Designing a minibinder against a Bacillaceae protease-like protein

The target is a protease-like protein from Bacillaceae, possibly a single domain of it. The site lies mainly near its N-terminus and comprises a strand, an adjacent helix and nearby loops.

Target sequence: MKKPELLVTPQSLEHIKALLEAGADAFVIGEQQFGLRLAGEFSVDEVEEATKLIHAAGKKVYVAVNALFHNEKLEALADYLKDMQRIGVDRLIYGRPSSINYSS

Starting minibinder, 91 residues: EDEYEEYEFEAYIDDDGTLVAKNGKSLLDILGYSDESKSRIVKLLRVLKKNSSPNSPVNMFVRDEDGNVLEFRLKPEGIFYARRTRDIYDL

Backbone model:
Amino acid sequence: MKKPELLVTPQSLEHIKALLEAGADAFVIGEQQFGLRLAGEFSVDEVEEATKLIHAAGKKVYVAVNALFHNEKLEALADYLKDMQRIGVDRLIYGRPSSINYSS
Amino acid sequence: EDEYEEYEFEAYIDDDGTLVAKNGKSLLDILGYSDESKSRIVKLLRVLKKNSSPNSPVNMFVRDEDGNVLEFRLKPEGIFYARRTRDIYDL
């Protein structure tokens, strides 16, 4: 008997509310300049608002930090990560830990 | 290090609420999910489908206790592109 973790990439705060009611366990969000494969664009303020909503439901927030960065974005990335720490997101998703590729 | 196993299939939710691969087999039965878990997965896929747009990727990941990940991506006409993968992010 398996109890899988259900992770979703929501499009907006309204989408998060519907997905919480439908039983999502974790939400992958963030700014698309720093994260790949996100369904929506979430500003730092929107990540903070989303985190409060998701944590009130006892669920988890993951922020994707898996995009390729130019050197000129490193200062912005550091500020972004400080904001994620301040907000208290549950985990940061960095680049892949292995050489596995998706087919497509 | 374990070999990455990759397979892809198109799937849809039939009139009974079952997630069925195009070859006619129940995808979630093959993966061994309980009826409760299957119901949760289908419910979430329906919510994702309702609010999706063609230009915004909408993904759901189903991570089992063994670390296997099933990724769903919504396609037009209510068809889901589904593939099995290993853990693709640092959690």

All structures and binding changes described here are computational predictions, not experimental observations. Each variant is built on the current lead, initially the starting design, and compared with it. Replacements are always in the binder.

1. What does M60L+R63M do to the binder strand that pairs with the target? Met60 rests against target Leu6 and Val8, while Arg63 makes a backbone hydrogen bond and a salt bridge with target Glu5. Result: The pair is predicted to be tolerated, and the current lead stays. Leu60 keeps only the Leu6 contact. Met63 loses the salt bridge but retains the backbone bond and meets target Leu7, suggesting that the charge is dispensable here.

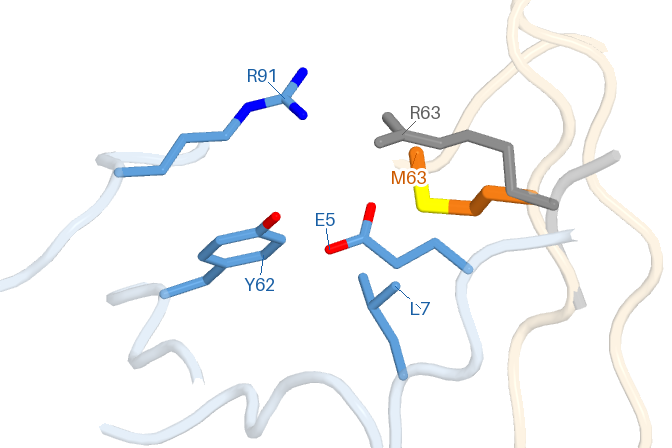
R63M is shown near target Glu5 and Leu7, with the old side chain gray, the new one orange and target residues blue. Throughout, dashed lines are the polar contacts of just the one model drawn; the text goes by what most predictions agree on, which may be fewer bonds.

2. Does E6I+E8H, near the binder's N-terminus, matter? Glu6 has no stable target contact, and Glu8 only grazes target Ser104. Result: The predicted effect is neutral, and neither replacement is kept. Neither new residue engages the target. Elsewhere, binder Asn59 gains a hydrogen bond to the backbone of target Arg37, and binder Arg63 loses its salt bridge.

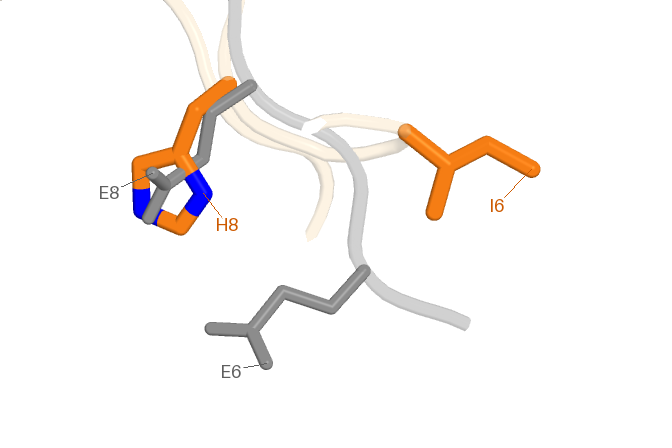
E6I+E8H is shown with the old binder laid onto the new pose and no target residue near enough to draw.

3. How do the aromatic replacements L48Y+L91F fare? Leu48, on the binder's interface helix, touches target Leu19, and the terminal Leu91 touches target Arg91. Result: This variant is predicted to bind more weakly and is dropped. Tyr48 reaches target Val8, His15 and Leu19 and hydrogen-bonds to the Thr9 backbone, while Phe91 shifts to target Ile93. The added contacts do not explain the loss, though crowding at position 48 is possible.

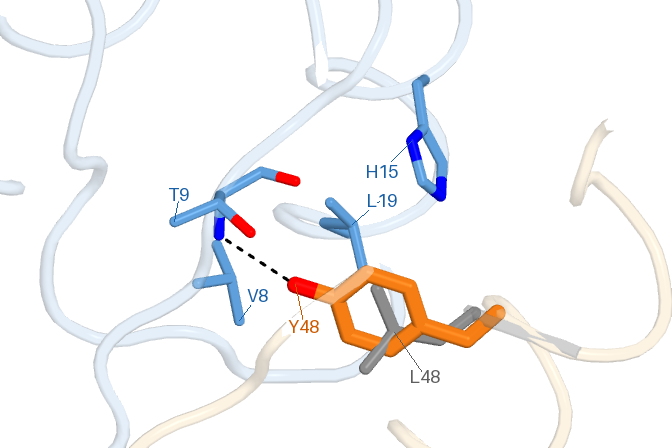
L48Y is shown with target Val8, Thr9, His15 and Leu19.

4. What follows from E6Y+R63K+R86I? Of the original residues, only Arg63 steadily contacts the target, at Glu5. Result: Predicted binding is about the same, so the current lead stands. Lys63 keeps the backbone bond without the salt bridge, Tyr6 and Ile86 make no lasting contact, and binder Arg84 comes near target Arg37. Again, backbone pairing seems to be enough at position 63.

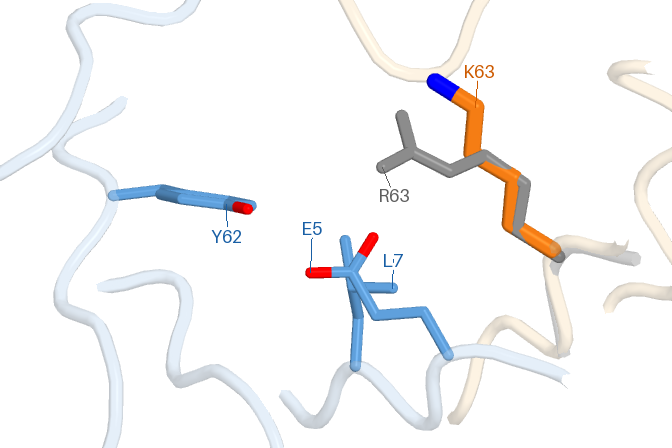
R63K is shown beside target Glu5, Leu7 and Tyr62.

5. What is the effect of E6S+G32F+R86K? Glu6 lies in the first helix, Gly32 and Arg86 lie in loops, and none has a regular target partner. Result: The set is predicted to be tolerated but is not adopted. Ser6 and Phe32 form no stable contacts. Lys86 approaches the similarly charged target Arg96, apparently at little cost.

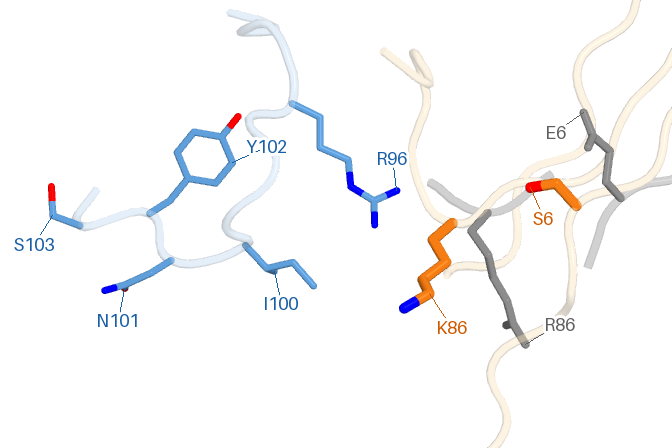
R86K and E6S are shown with target residues including Arg96 and Tyr102.

6. How does the binder respond to S56L+E71H? Ser56, in a loop, hydrogen-bonds to the backbone of target Ala39, and Glu71, on a strand, forms a salt bridge with target Arg37. Result: Little change is predicted, and the current lead remains. Leu56 makes a backbone hydrogen bond to target Gln11, while His71 only brushes Arg37. Binder Asn59 gains hydrogen bonds to target Thr9 and the Arg37 backbone, which may offset what is lost.

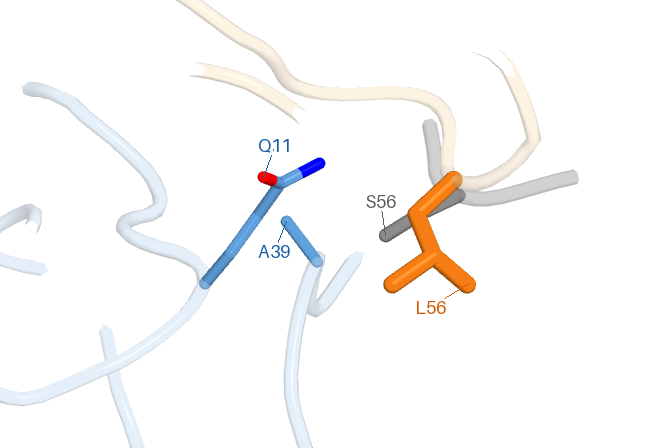
S56L is shown with target Gln11 and Ala39.

7. What happens with E6R+L44Y? Glu6 has no steady partner, whereas Leu44, on the interface helix, nestles among target Leu6, Leu19, Ala22, Gly23 and Ala24. Result: The pair is expected to hurt binding and is set aside. Arg6 still has no partner. Tyr44 gains target Val8 but loses Leu19 and Gly23, and binder Lys43 and Val47 lose their contacts with target Ala22 and Leu19, respectively. The ring is probably too bulky for the two helices to fit closely.

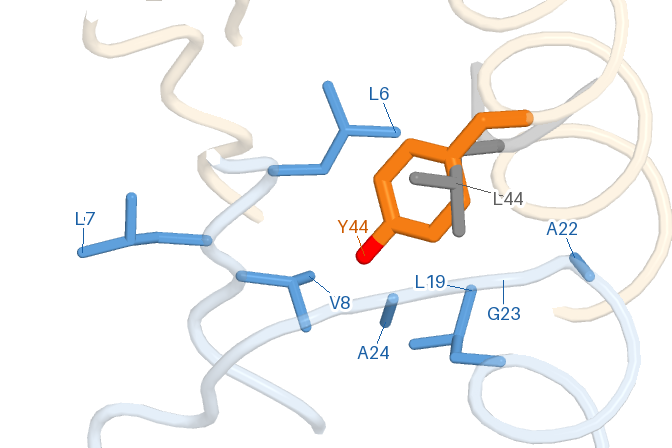
L44Y is shown among target Leu6, Val8, Leu19, Ala22 and Ala24.

8. What comes of F61K+V62H+Y89V? On the pairing strand, Phe61 lies against target Leu7 and bonds to its backbone, and Val62 touches target Pro4 and Leu6. Tyr89, in the tail, contacts target Leu7 and Ile93. Result: The predicted effect is strongly negative, and the variant is discarded. No reliable bound arrangement emerges, so its contacts are unknown. Loss of hydrophobic packing around the target strand is a plausible cause, but no single replacement can be blamed.

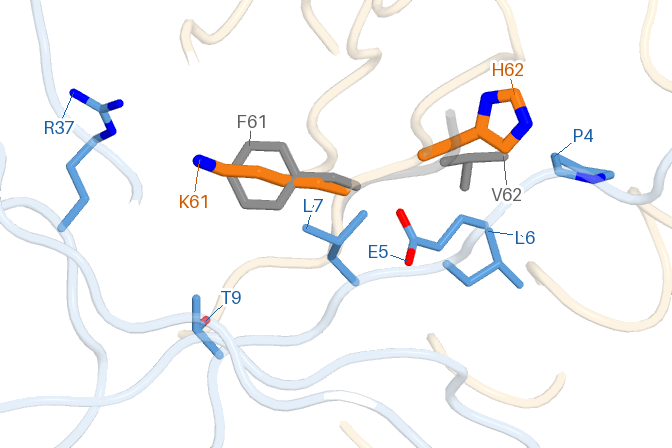
F61K and V62H are shown with target Pro4, Glu5, Leu6 and Leu7.

9. Does Y4F+R40K shift the prediction? Tyr4 has no stable target contact. Arg40, on the interface helix, touches target Leu6, hydrogen-bonds to the Gly23 backbone and forms a salt bridge with Asp25. Result: The variant is predicted to bind about as well as the current lead, which stays. Phe4 gains no contact, and Lys40 retains only the Leu6 packing. Arginine's polar bonds therefore appear to add little here.

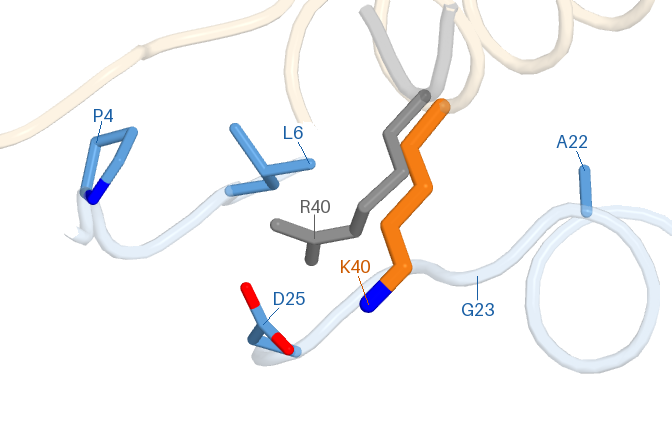
R40K is shown near target Leu6, Gly23 and Asp25.

10. How does I41F+V62F+L91W turn out? Ile41, on the interface helix, and Val62, on the pairing strand, both meet target Leu6. Val62 also touches target Pro4, and Leu91 leans on target Arg91. Result: The combination is predicted to be severely damaging and is not kept. The binder cannot be placed on the target with confidence. Two new rings around target Leu6 may overfill the interface, though a contribution from Trp91 cannot be excluded.

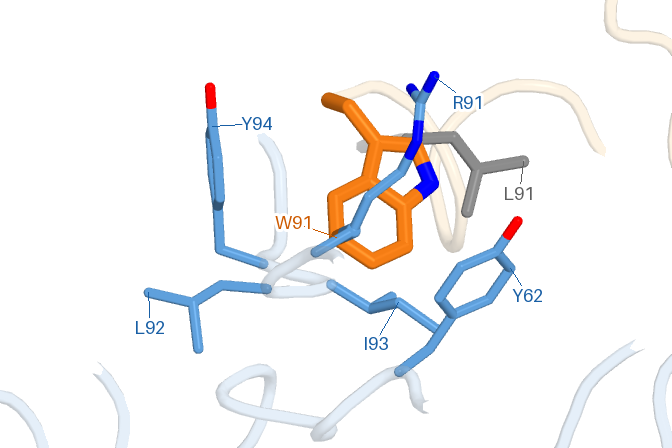
L91W is shown with target Tyr62, Arg91 and Ile93.

11. What does N51Y+N59L+L91Q bring? Asn51, on the interface helix, touches target His15. Asn59, on the pairing strand, makes backbone hydrogen bonds with target Thr9, and Leu91 contacts target Arg91. Result: This variant is predicted to bind more tightly and becomes the current lead, carrying all three replacements forward. Tyr51 keeps the His15 contact and adds a backbone hydrogen bond to target Gln11. Leu59 preserves the Thr9 bonds, and Gln91 pairs its backbone with that of target Arg96. The added bonds may explain the gain, but the individual contributions cannot be separated.

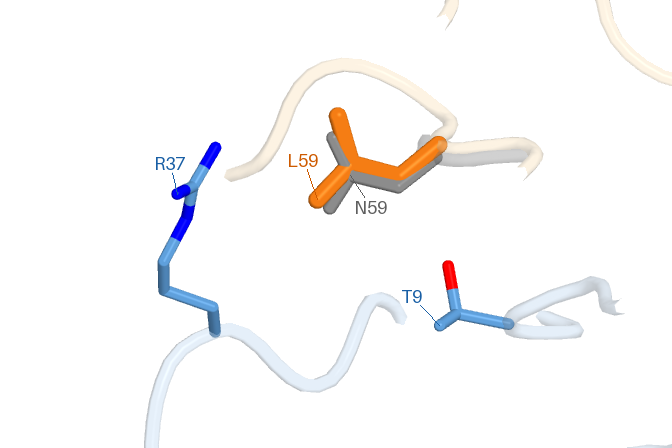
N59L is shown beside target Thr9 and Arg37.

12. What does K43R+L44M do on the interface helix? Lys43 touches target Ala22, and Leu44 sits among target Leu6, Leu19, Ala22, Gly23 and Ala24. Result: The pair is predicted to be tolerated, leaving the current lead in place. Arg43 hydrogen-bonds to the Ala22 backbone, and Met44 trades target Leu19 for Val8. Binder Phe61 also stops packing against target Leu7, which binder Arg63 now touches. Flexible methionine probably adapts to this space more readily than the rigid tyrosine of variant 7.

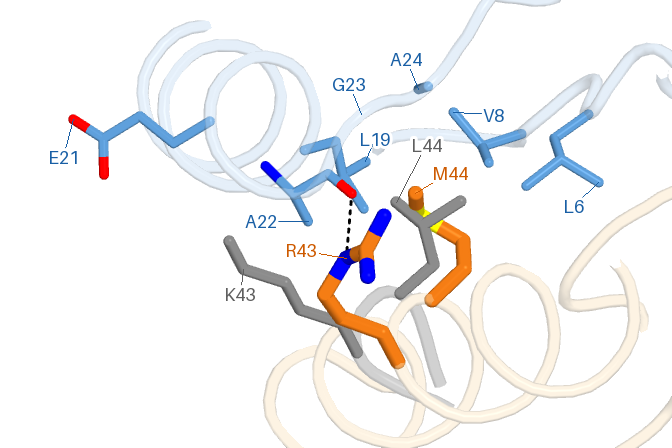
K43R+L44M is shown with target Leu6, Val8, Leu19 and Ala22.

13. How does V62I+E71G compare? Val62 contacts target Pro4 and Leu6, and Glu71 forms a salt bridge with target Arg37. Result: The predicted effect is negative, so neither replacement is retained. Ile62 keeps the same partners, Gly71 loses the salt bridge, and binder Phe61 loses its packing against target Leu7. Variant 6 gives up the same bridge without a net penalty, so glycine loosening its strand, or extra bulk at position 62, may matter more.

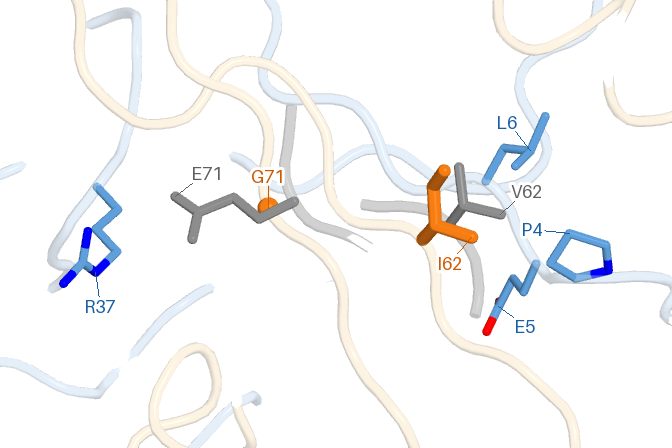
V62I+E71G is shown with target Pro4, Leu6 and Arg37.

14. What is the outcome of L31I+Y33S+R73D? Leu31, in the second helix, makes a backbone hydrogen bond to target Lys2, and loop residue Tyr33 rests on target Lys2 and Pro4. Arg73, on a strand, lies near the positive charge of target Arg37. Result: Weaker binding is predicted, and the current lead is unchanged. Ile31 and Ser33 lose hold of the target, while Asp73 scarcely reaches Arg37. Releasing the target's N-terminal segment probably outweighs any relief of charge repulsion.

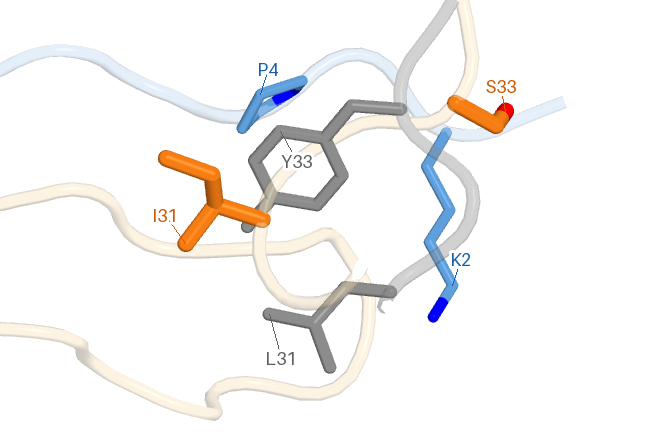
L31I and Y33S are shown near target Lys2 and Pro4.

15. What about L59V+R73D+D90E? Leu59 bonds through its backbone to target Thr9, Arg73 sits near target Arg37, and Asp90, in the tail, has no stable partner. Result: The set is predicted to be damaging and is dropped. Val59 keeps the backbone bonds, Glu90 remains free, and Asp73 gains a salt bridge with Arg37, so the contacts do not account for the loss. Both variants containing R73D fare worse, although neither isolates it.

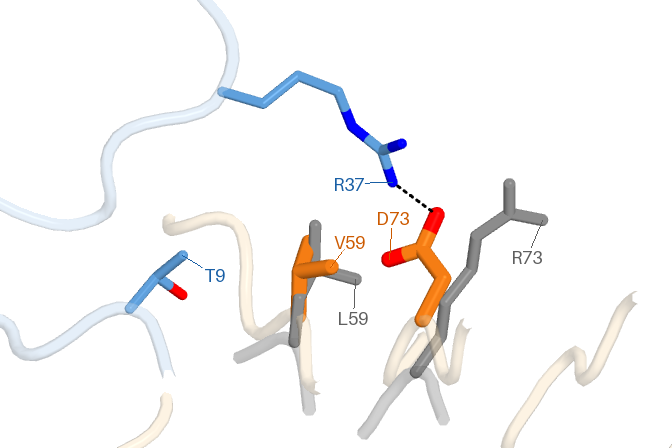
L59V and R73D are shown with target Thr9 and Arg37.

16. What do the smaller side chains of L48A+V58S do? In the current lead, Leu48 contacts target Val8 and Leu19, and loop residue Val58 just skims target Thr9, Gln11 and His15. Result: The pair is predicted to be advantageous, and this variant becomes the current lead. Ala48 touches the target only lightly, while Ser58 hydrogen-bonds to target Gln11 and the Thr9 backbone. Binder Val47 gains a backbone hydrogen bond to target His15. Binder Tyr51 meets target Glu14 and loses its bond to Gln11, while binder Ser56 gains one. Serine probably suits this polar loop, and alanine may let the helix settle closer, but neither is tested alone.

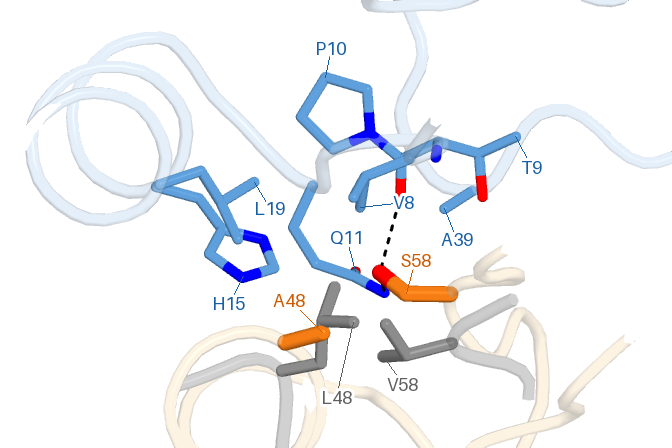
L48A+V58S is shown with target Val8, Thr9, Gln11, His15 and Leu19.

Variant 16 is the best design overall. It carries L48A+N51Y+V58S+N59L+L91Q, has a confidently modelled interface and is predicted to bind far more tightly than the starting design.

Final sequence: EDEYEEYEFEAYIDDDGTLVAKNGKSLLDILGYSDESKSRIVKLLRVAKKYSSPNSPSLMFVRDEDGNVLEFRLKPEGIFYARRTRDIYDQ

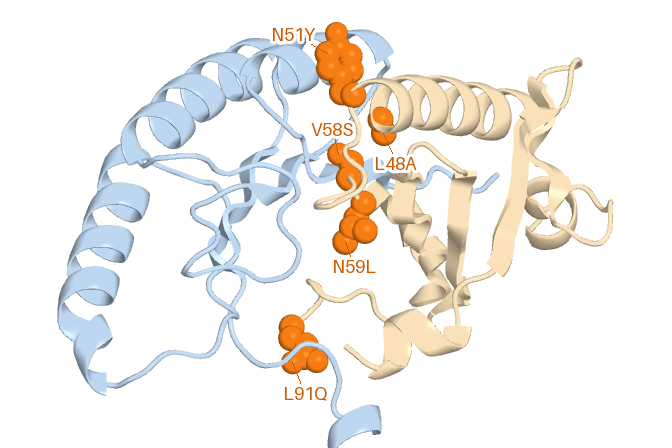
The final complex is shown with the target pale blue, the binder pale orange and the side chains that differ from the start as orange spheres.

The predictions favor a binder that pairs a strand with the target and lays a helix alongside it. Binder positions 59, 61 and 63 supply backbone hydrogen bonds to target Thr9, Leu7 and Glu5. The favored strand has Leu59, an aromatic Phe61 and a compact Val62, while position 63 accepts arginine, lysine or methionine. On the helix, aliphatic side chains at 41, 44 and 47 cover target Leu6, Val8, Leu19 and Ala22, with either leucine or methionine serving at 44.

Around this core, the predictions favor a small residue at 48 together with a small hydrogen-bonding one at 58. Binder tyrosines cover the edges: Tyr33 on target Pro4, Tyr51 on the target helix near His15, and Tyr89 on target Val28, Ala64 and Ile93. Individual salt bridges appear less important than this packing.

The changes to avoid, judging from combined replacements, are aromatic rings at binder positions 41, 44, 48 and 62, charged or polar residues at 61 and 62, and loss of the rings at 33 and 89. Glycine at 71 and aspartate at 73 also appear only in variants predicted to bind more weakly.